Student: Which surface does this nanobody cover on its target, a DUF2202 domain-containing protein from Hyphomicrobiales?

The target sequence is: MQHHIESSCGGNGRGGRRAQGCAGVTAPHDIASPLSPAALSAVIEALEDEYHARAFYRAILERFPGAKPFSHIVEAESRHAAALERVLAAYAVPVPSDRHAGSEEIRRSVPAALACACEIAAQAEIDNVSLYEDKLLPRVAGYQAIESVFSRLMQASRDRHLPAFQRCAARG

The starting binder is: QLQLVESGGGLVQAGGSMRLSCAASGSISTYVIGWHRQAPGKQRELVAAIRSGSTNYDDSVKGRFTISRDNTKNTVYLQMNSLKVEDTAVYYCARHYGFYSSAAYWGQGTQVTVSS

Modelled complex:
Amino acid sequence: MQHHIESSCGGNGRGGRRAQGCAGVTAPHDIASPLSPAALSAVIEALEDEYHARAFYRAILERFPGAKPFSHIVEAESRHAAALERVLAAYAVPVPSDRHAGSEEIRRSVPAALACACEIAAQAEIDNVSLYEDKLLPRVAGYQAIESVFSRLMQASRDRHLPAFQRCAARG
Amino acid sequence: QLQLVESGGGLVQAGGSMRLSCAASGSISTYVIGWHRQAPGKQRELVAAIRSGSTNYDDSVKGRFTISRDNTKNTVYLQMNSLKVEDTAVYYCARHYGFYSSAAYWGQGTQVTVSS
């Protein structure tokens, strides 16, 4: 829900008051705006990456029960996926199923050492930040609510997940 | 930044085999590396990807193609067996963002032509 429209600052000419500091409060895309093909593709790609990350972290936890930071971060991945699912729902786009859940290929990707798993996860978080910054955010320009969701997810990867995986990798 | 160079393409008879190589300028042990292909008039499509010891394949190549990695040589391979005319394409090596979401960096491509 975003109230970022332009022009509510001006009343009609007969008694209008001019709002000072009133940002364009109407989001350009908050009513009846369909997702562009680029924006739709970006949201789907973000969601697919979150599903995959979650499936990998779950597979790590099967091998290393209770292992931090995976036990905490996997819950964050579920919240990130849910946020992206809500974006699709808000635009009346069917939410795809999580094709990575329970994947045997992902289970086979789990390394034998937890420190190696943390190294792989740290690199994946670095790559996730680059994905949002270099590809996904430009494709959702003008969709302020989506820009906000993407920025928050990117910041979580950069500021919370990556340092945690790096500390885990260093304990090796 | 990581550089990727493809090699090994060429002409091969249907039913034959060919091995593609993707040489990286640095360590690839933590990255997702994928092979993509683009047939004439078609969109580029993922063929196979590898991360750590895990692989993912497009259904059209399962059982015929094998992706593998040699971390000591910083090289990813695509072994292509039982080649079909429809496998004709330019093959690209790419480093992916994260977990197979999309390619971040591409090599120059190597042509594979399968004759009947």

Tutor: It covers a mostly helical surface where acidic side chains mix with hydrophobic ones. Every structure here, and every gain, loss or tie, is computed rather than measured. Numbering is sequential along each chain, without an antibody scheme.

Student: Binder Ser101, in CDR3, has no stable contact with the target. Does S101V send predicted binding up, down or nowhere?

Tutor: Far down, so the starting design remains the current lead. The mutant has no reliable bound arrangement, and the contacts don't explain why.

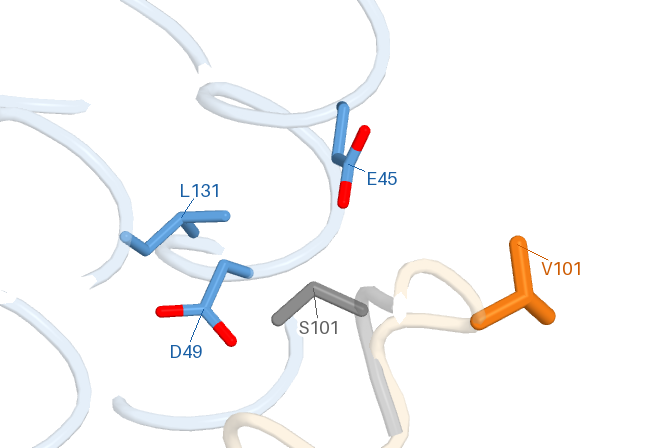
S101V is shown with the old side chain gray, the new one orange, and target Glu45, Asp49 and Leu131 blue. These views use one predicted model apiece and draw its polar contacts as dashes; the discussion ignores those that don't recur across predictions.

Student: In CDR2, Asn56 only grazes target Glu105. Does N56S give the target a stronger partner?

Tutor: No, a much weaker one is predicted, with no dependable placement. So faint a contact offers little explanation.

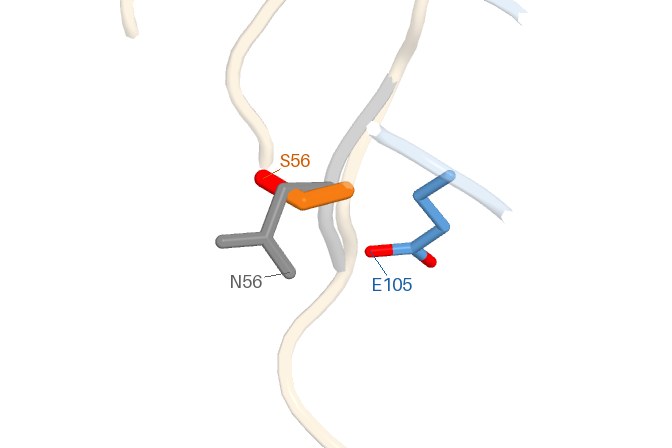
N56S is shown beside target Glu105.

Student: Binder Phe99, in CDR3, rests against target His52, Ala53, Phe56, Tyr57 and Ala124, and its backbone hydrogen-bonds to Asp49 and His52. Would F99L be worth keeping?

Tutor: Yes, predicted binding improves greatly, and this becomes the current lead. Leu99 touches only target His52, and the binder shifts. Its Arg51 now meets target Ile120 and its Thr55 hydrogen-bonds to target Glu105, while Ser54's packing against target Ser109 and Ser102's bond to target Lys135 disappear. The smaller side chain may let the whole binder settle more favorably.

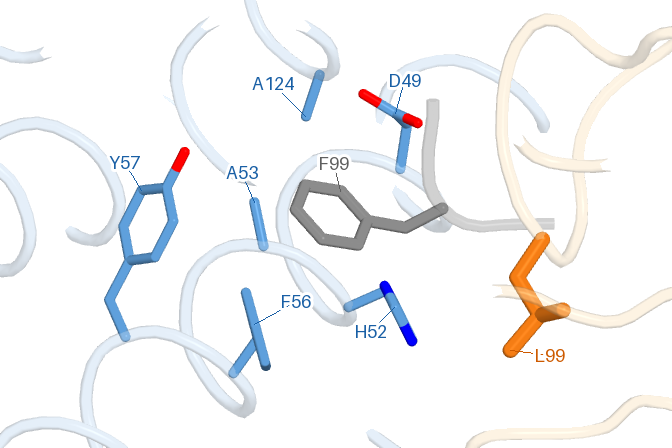
F99L is shown among target Asp49, His52, Ala53, Phe56, Tyr57 and Ala124.

Student: Arg95 in CDR3 forms a salt bridge with target Asp127. Is R95P beneficial, detrimental or neutral?

Tutor: Highly detrimental in the prediction, which yields no convincing complex. Proline removes the positive charge and restricts the backbone, and either could be responsible.

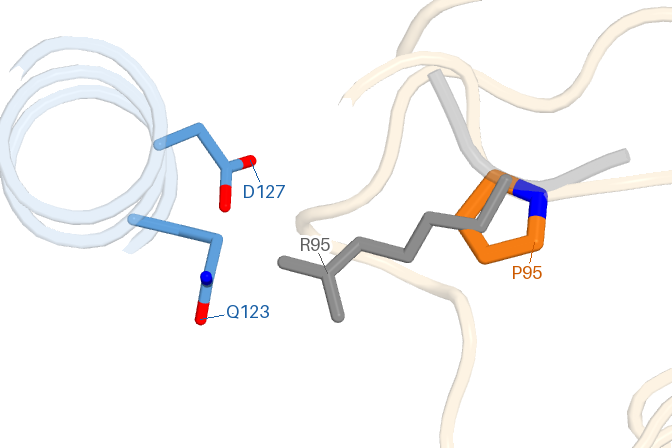
R95P is shown with target Gln123 and Asp127.

Student: Thr55 in CDR2 hydrogen-bonds to target Glu105 through both backbone and side chain. Will T55Y let the binder engage more strongly?

Tutor: No, it is expected to bind about as strongly, so Thr55 stays. Tyrosine keeps the backbone bond, but the side-chain bond goes, as does binder Arg51's contact with target Ile120. The backbone interaction may be the more important one here.

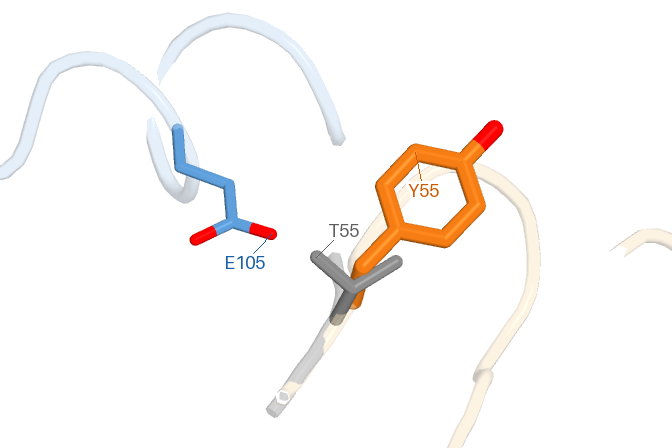
T55Y is shown next to target Glu105.

Student: Thr30 in CDR1 lies against target Glu119, Ile120 and Gln123, and Tyr100 in CDR3 against target Glu48, His52, Arg99 and His100. With T30G and Y100F together, is binding up, down or flat?

Tutor: Sharply down, as computed, and the binder's position becomes uncertain. Glycine gives up a packing side chain and phenylalanine a hydroxyl, but the effects can't be separated.

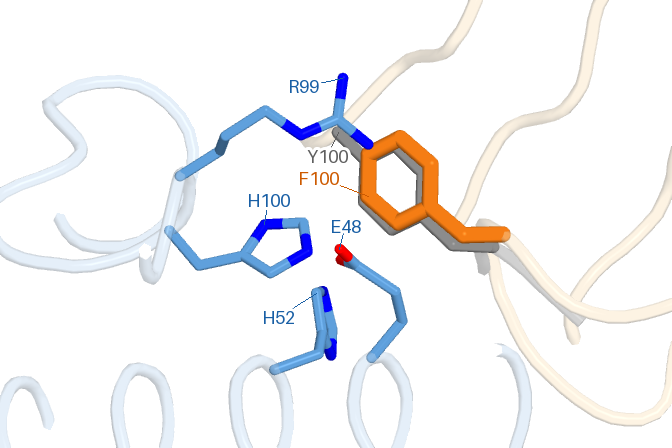
Y100F is shown with target Glu48, His52, Arg99 and His100.

Student: In the current lead, Ser54 in CDR2 hydrogen-bonds to target Ser109, and binder Ser101 now bonds to target Asp49. Do S54L and S101V together make a stronger partner?

Tutor: Yes, a stronger one is predicted, and both replacements join F99L in the current lead. Leu54 nestles against target His52, Glu105, Ile106 and Ser109, and Val101 against target Glu45, Asp49 and Leu131. Broader nonpolar packing plausibly outweighs the lost hydrogen bonds, since even acidic side chains offer carbon surface. Neither replacement gets sole credit. S101V alone fares badly in the starting design, so its effect seems to depend on Leu99, Leu54 or both.

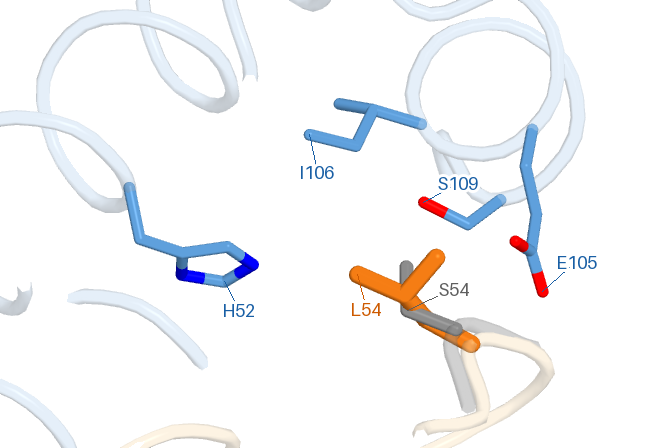
S54L is shown with target His52, Glu105, Ile106 and Ser109.

Student: Ser102 in CDR3 uses its backbone and hydroxyl to hydrogen-bond to target Glu45. Would S102K be worth adopting?

Tutor: No, modelled binding declines steeply, and no trustworthy pose emerges. Lysine might seem suited to a glutamate, but it is probably too long to reproduce serine's close bonding geometry.

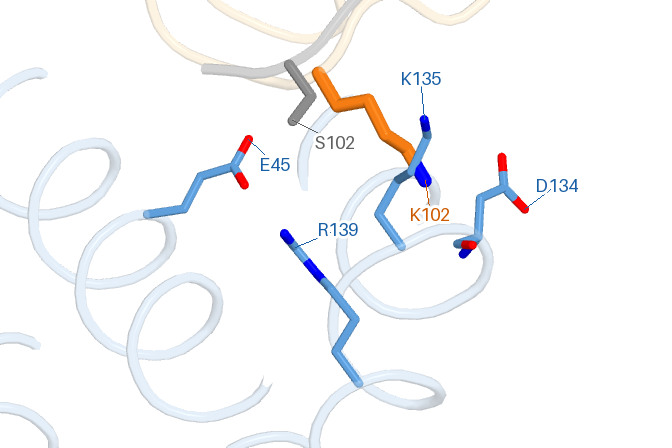
S102K is shown with target Glu45, Asp134, Lys135 and Arg139.

Student: Tyr31 in CDR1 leans on target Gln123. Which label fits Y31H: beneficial, detrimental or neutral?

Tutor: Beneficial, by prediction, and His31 enters the current lead. It still touches target Gln123, while binder Leu54 loses contact with target His52. A smaller polar ring may suit the glutamine, though the contacts don't account for the gain.

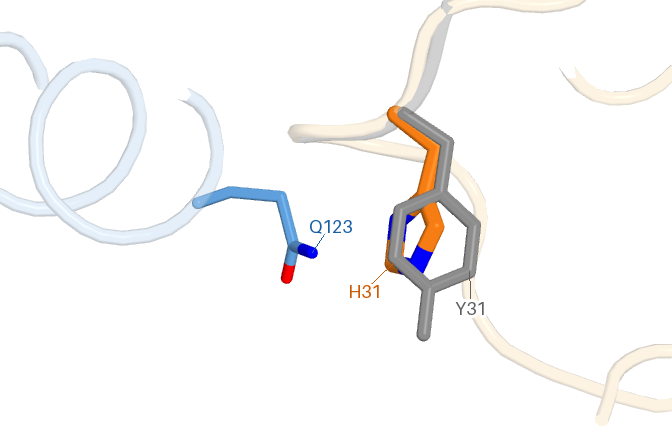
Y31H is shown beside target Gln123.

Student: Binder Val101 sits against target Glu45, Asp49 and Leu131. Will V101L make the binder hold on more strongly?

Tutor: No, far less strongly, according to the prediction. Leu101 keeps target Glu45 and Asp49 but trades Leu131 for Glu48. Elsewhere, binder Arg51 gains a salt bridge to target Asp127, and binder Tyr97 loses its contact with target Lys135. The longer side chain may fit poorly, ending up among acids without a hydrophobic partner.

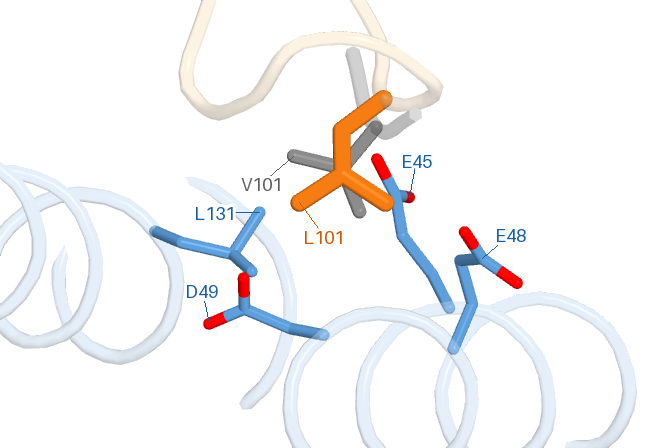
V101L is shown among target Glu45, Glu48, Asp49 and Leu131.

Student: His96 in CDR3 just brushes target Asp127, and binder Tyr100 contacts target Glu48, His52 and His100. Do H96E and Y100F together move binding up, move it down or leave it flat?

Tutor: Predicted binding goes far down. Both new residues keep the old contacts, and binder Arg51 gains a salt bridge to target Asp127. Glu96 may be repelled by that aspartate, or the tyrosine hydroxyl may matter. Both mutants containing Y100F do poorly, but neither isolates it.

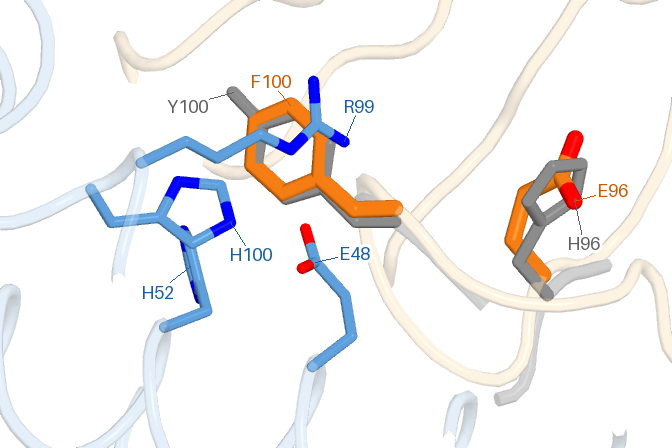
The Y100F and H96E mutant is shown with target Glu48, His52, Arg99 and His100.

Student: Tyr97 in CDR3 spreads across target Ser130, Leu131, Asp134 and Lys135, and hydrogen-bonds to Asp134. Does Y97L offer the target a stronger partner?

Tutor: No, a far weaker one is expected, with no well-defined docking. Leucine is hydrophobic but lacks the flat ring and hydroxyl, which this patch probably needs.

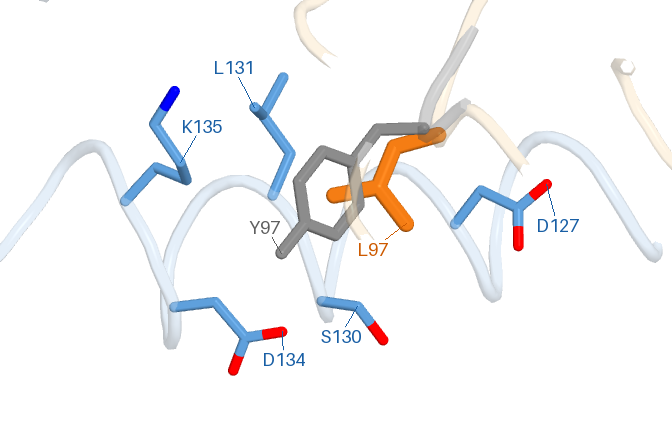
Y97L is shown with target Asp127, Ser130, Leu131, Asp134 and Lys135.

Student: Binder Tyr100 still meets target Glu48, His52 and His100, and binder Val101 meets target Glu45, Asp49 and Leu131. Would Y100D with V101I be worth keeping?

Tutor: No, computed binding falls heavily, and the complex is too uncertain to read. Aspartate would put negative charge near target Glu48, and isoleucine may crowd valine's site. Either could contribute.

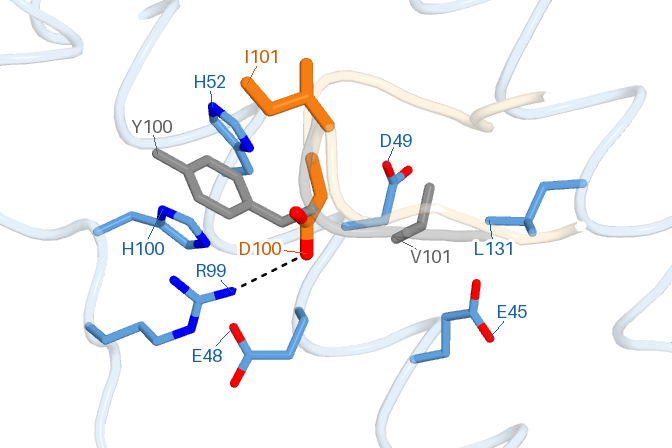
Y100D and V101I are shown with target Glu45, Glu48, Asp49, His52, Arg99, His100 and Leu131.

Student: Back at binder Tyr97, with its packing around target Leu131 and its bond to Asp134, is Y97D beneficial, detrimental or neutral?

Tutor: Severely detrimental, as modelled, with no credible placement. Aspartate removes the ring and probably adds repulsion from target Asp134.

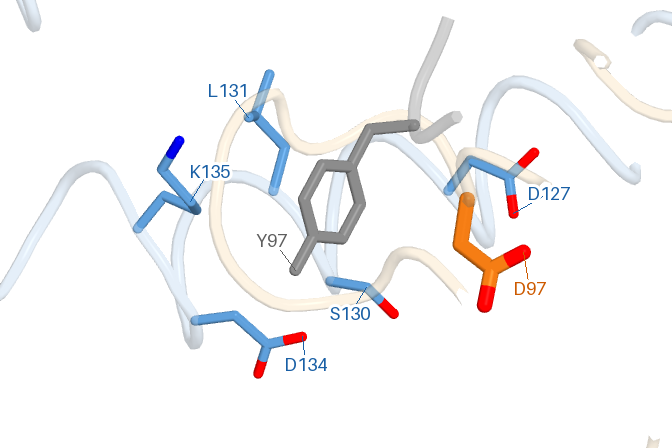
Y97D is shown near target Asp127, Ser130, Leu131, Asp134 and Lys135.

Student: That same tyrosine's bonding partner, target Asp134, is negative. Will Y97R let the binder engage more strongly?

Tutor: No, it is predicted to engage much less strongly, and its pose is unresolved. With leucine, aspartate and arginine all losing, tyrosine's shape and hydroxyl seem to matter more than charge or hydrophobicity alone.

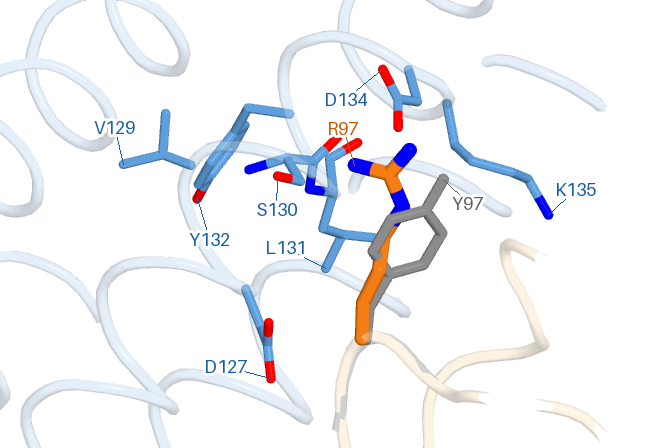
Y97R is shown with target residues including Asp127, Ser130, Leu131, Asp134 and Lys135.

Student: Binder Val101 touches target Glu45, Asp49 and Leu131. Is binding up, down or flat with V101P?

Tutor: Down by a wide margin in the prediction, without a reliable bound structure. Proline is close to valine in size, but it lacks the backbone NH and may distort the loop.

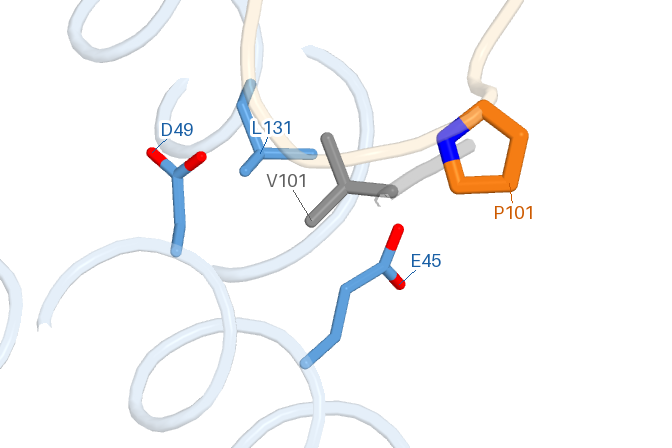
V101P is shown beside target Glu45, Asp49 and Leu131.

Student: Which design comes out best overall?

Tutor: The one carrying Y31H, S54L, F99L and S101V. Its predicted binding is far better than the starting design's, and its interface is modelled with confidence.

Its sequence is: QLQLVESGGGLVQAGGSMRLSCAASGSISTHVIGWHRQAPGKQRELVAAIRSGLTNYDDSVKGRFTISRDNTKNTVYLQMNSLKVEDTAVYYCARHYGLYVSAAYWGQGTQVTVSS

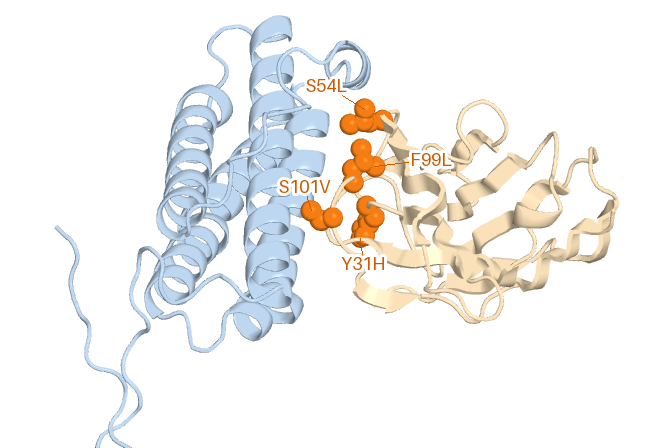
The whole final complex is shown with the target pale blue, the binder pale orange, and side chains that differ from the start as orange spheres.

Student: What does this target want from a binder?

Tutor: The predictions favor an interface centered on CDR3. Arg95 supplies a positive charge for target Asp127, Tyr97 a ring and hydroxyl for target Leu131 and Asp134, and Ser102 a small hydrogen-bonding partner for target Glu45. Binder Tyr100 lays its ring against target Glu48, His52 and His100, though its contribution is never isolated. Leucine is favored over phenylalanine at binder position 99, apparently for the pose it allows, and compact Val101 suits the site by target Leu131 when binder Leu99 and Leu54 are present.

In CDR2, the favored design sets hydrophobic Leu54 against target Ile106, bonds Thr55 to target Glu105, rests Arg51 on target Ile120 and retains Asn56. In CDR1, polar Thr30 and His31 cover the area around target Gln123.

The predictions argue against proline at binder positions 95 and 101, leucine at 101, lysine at 102, serine at 56, and giving up Tyr97. They also suggest keeping new acidic residues out of CDR3, although some of that evidence comes from paired replacements. Even on this acidic surface, they favor a close fit over added positive charge.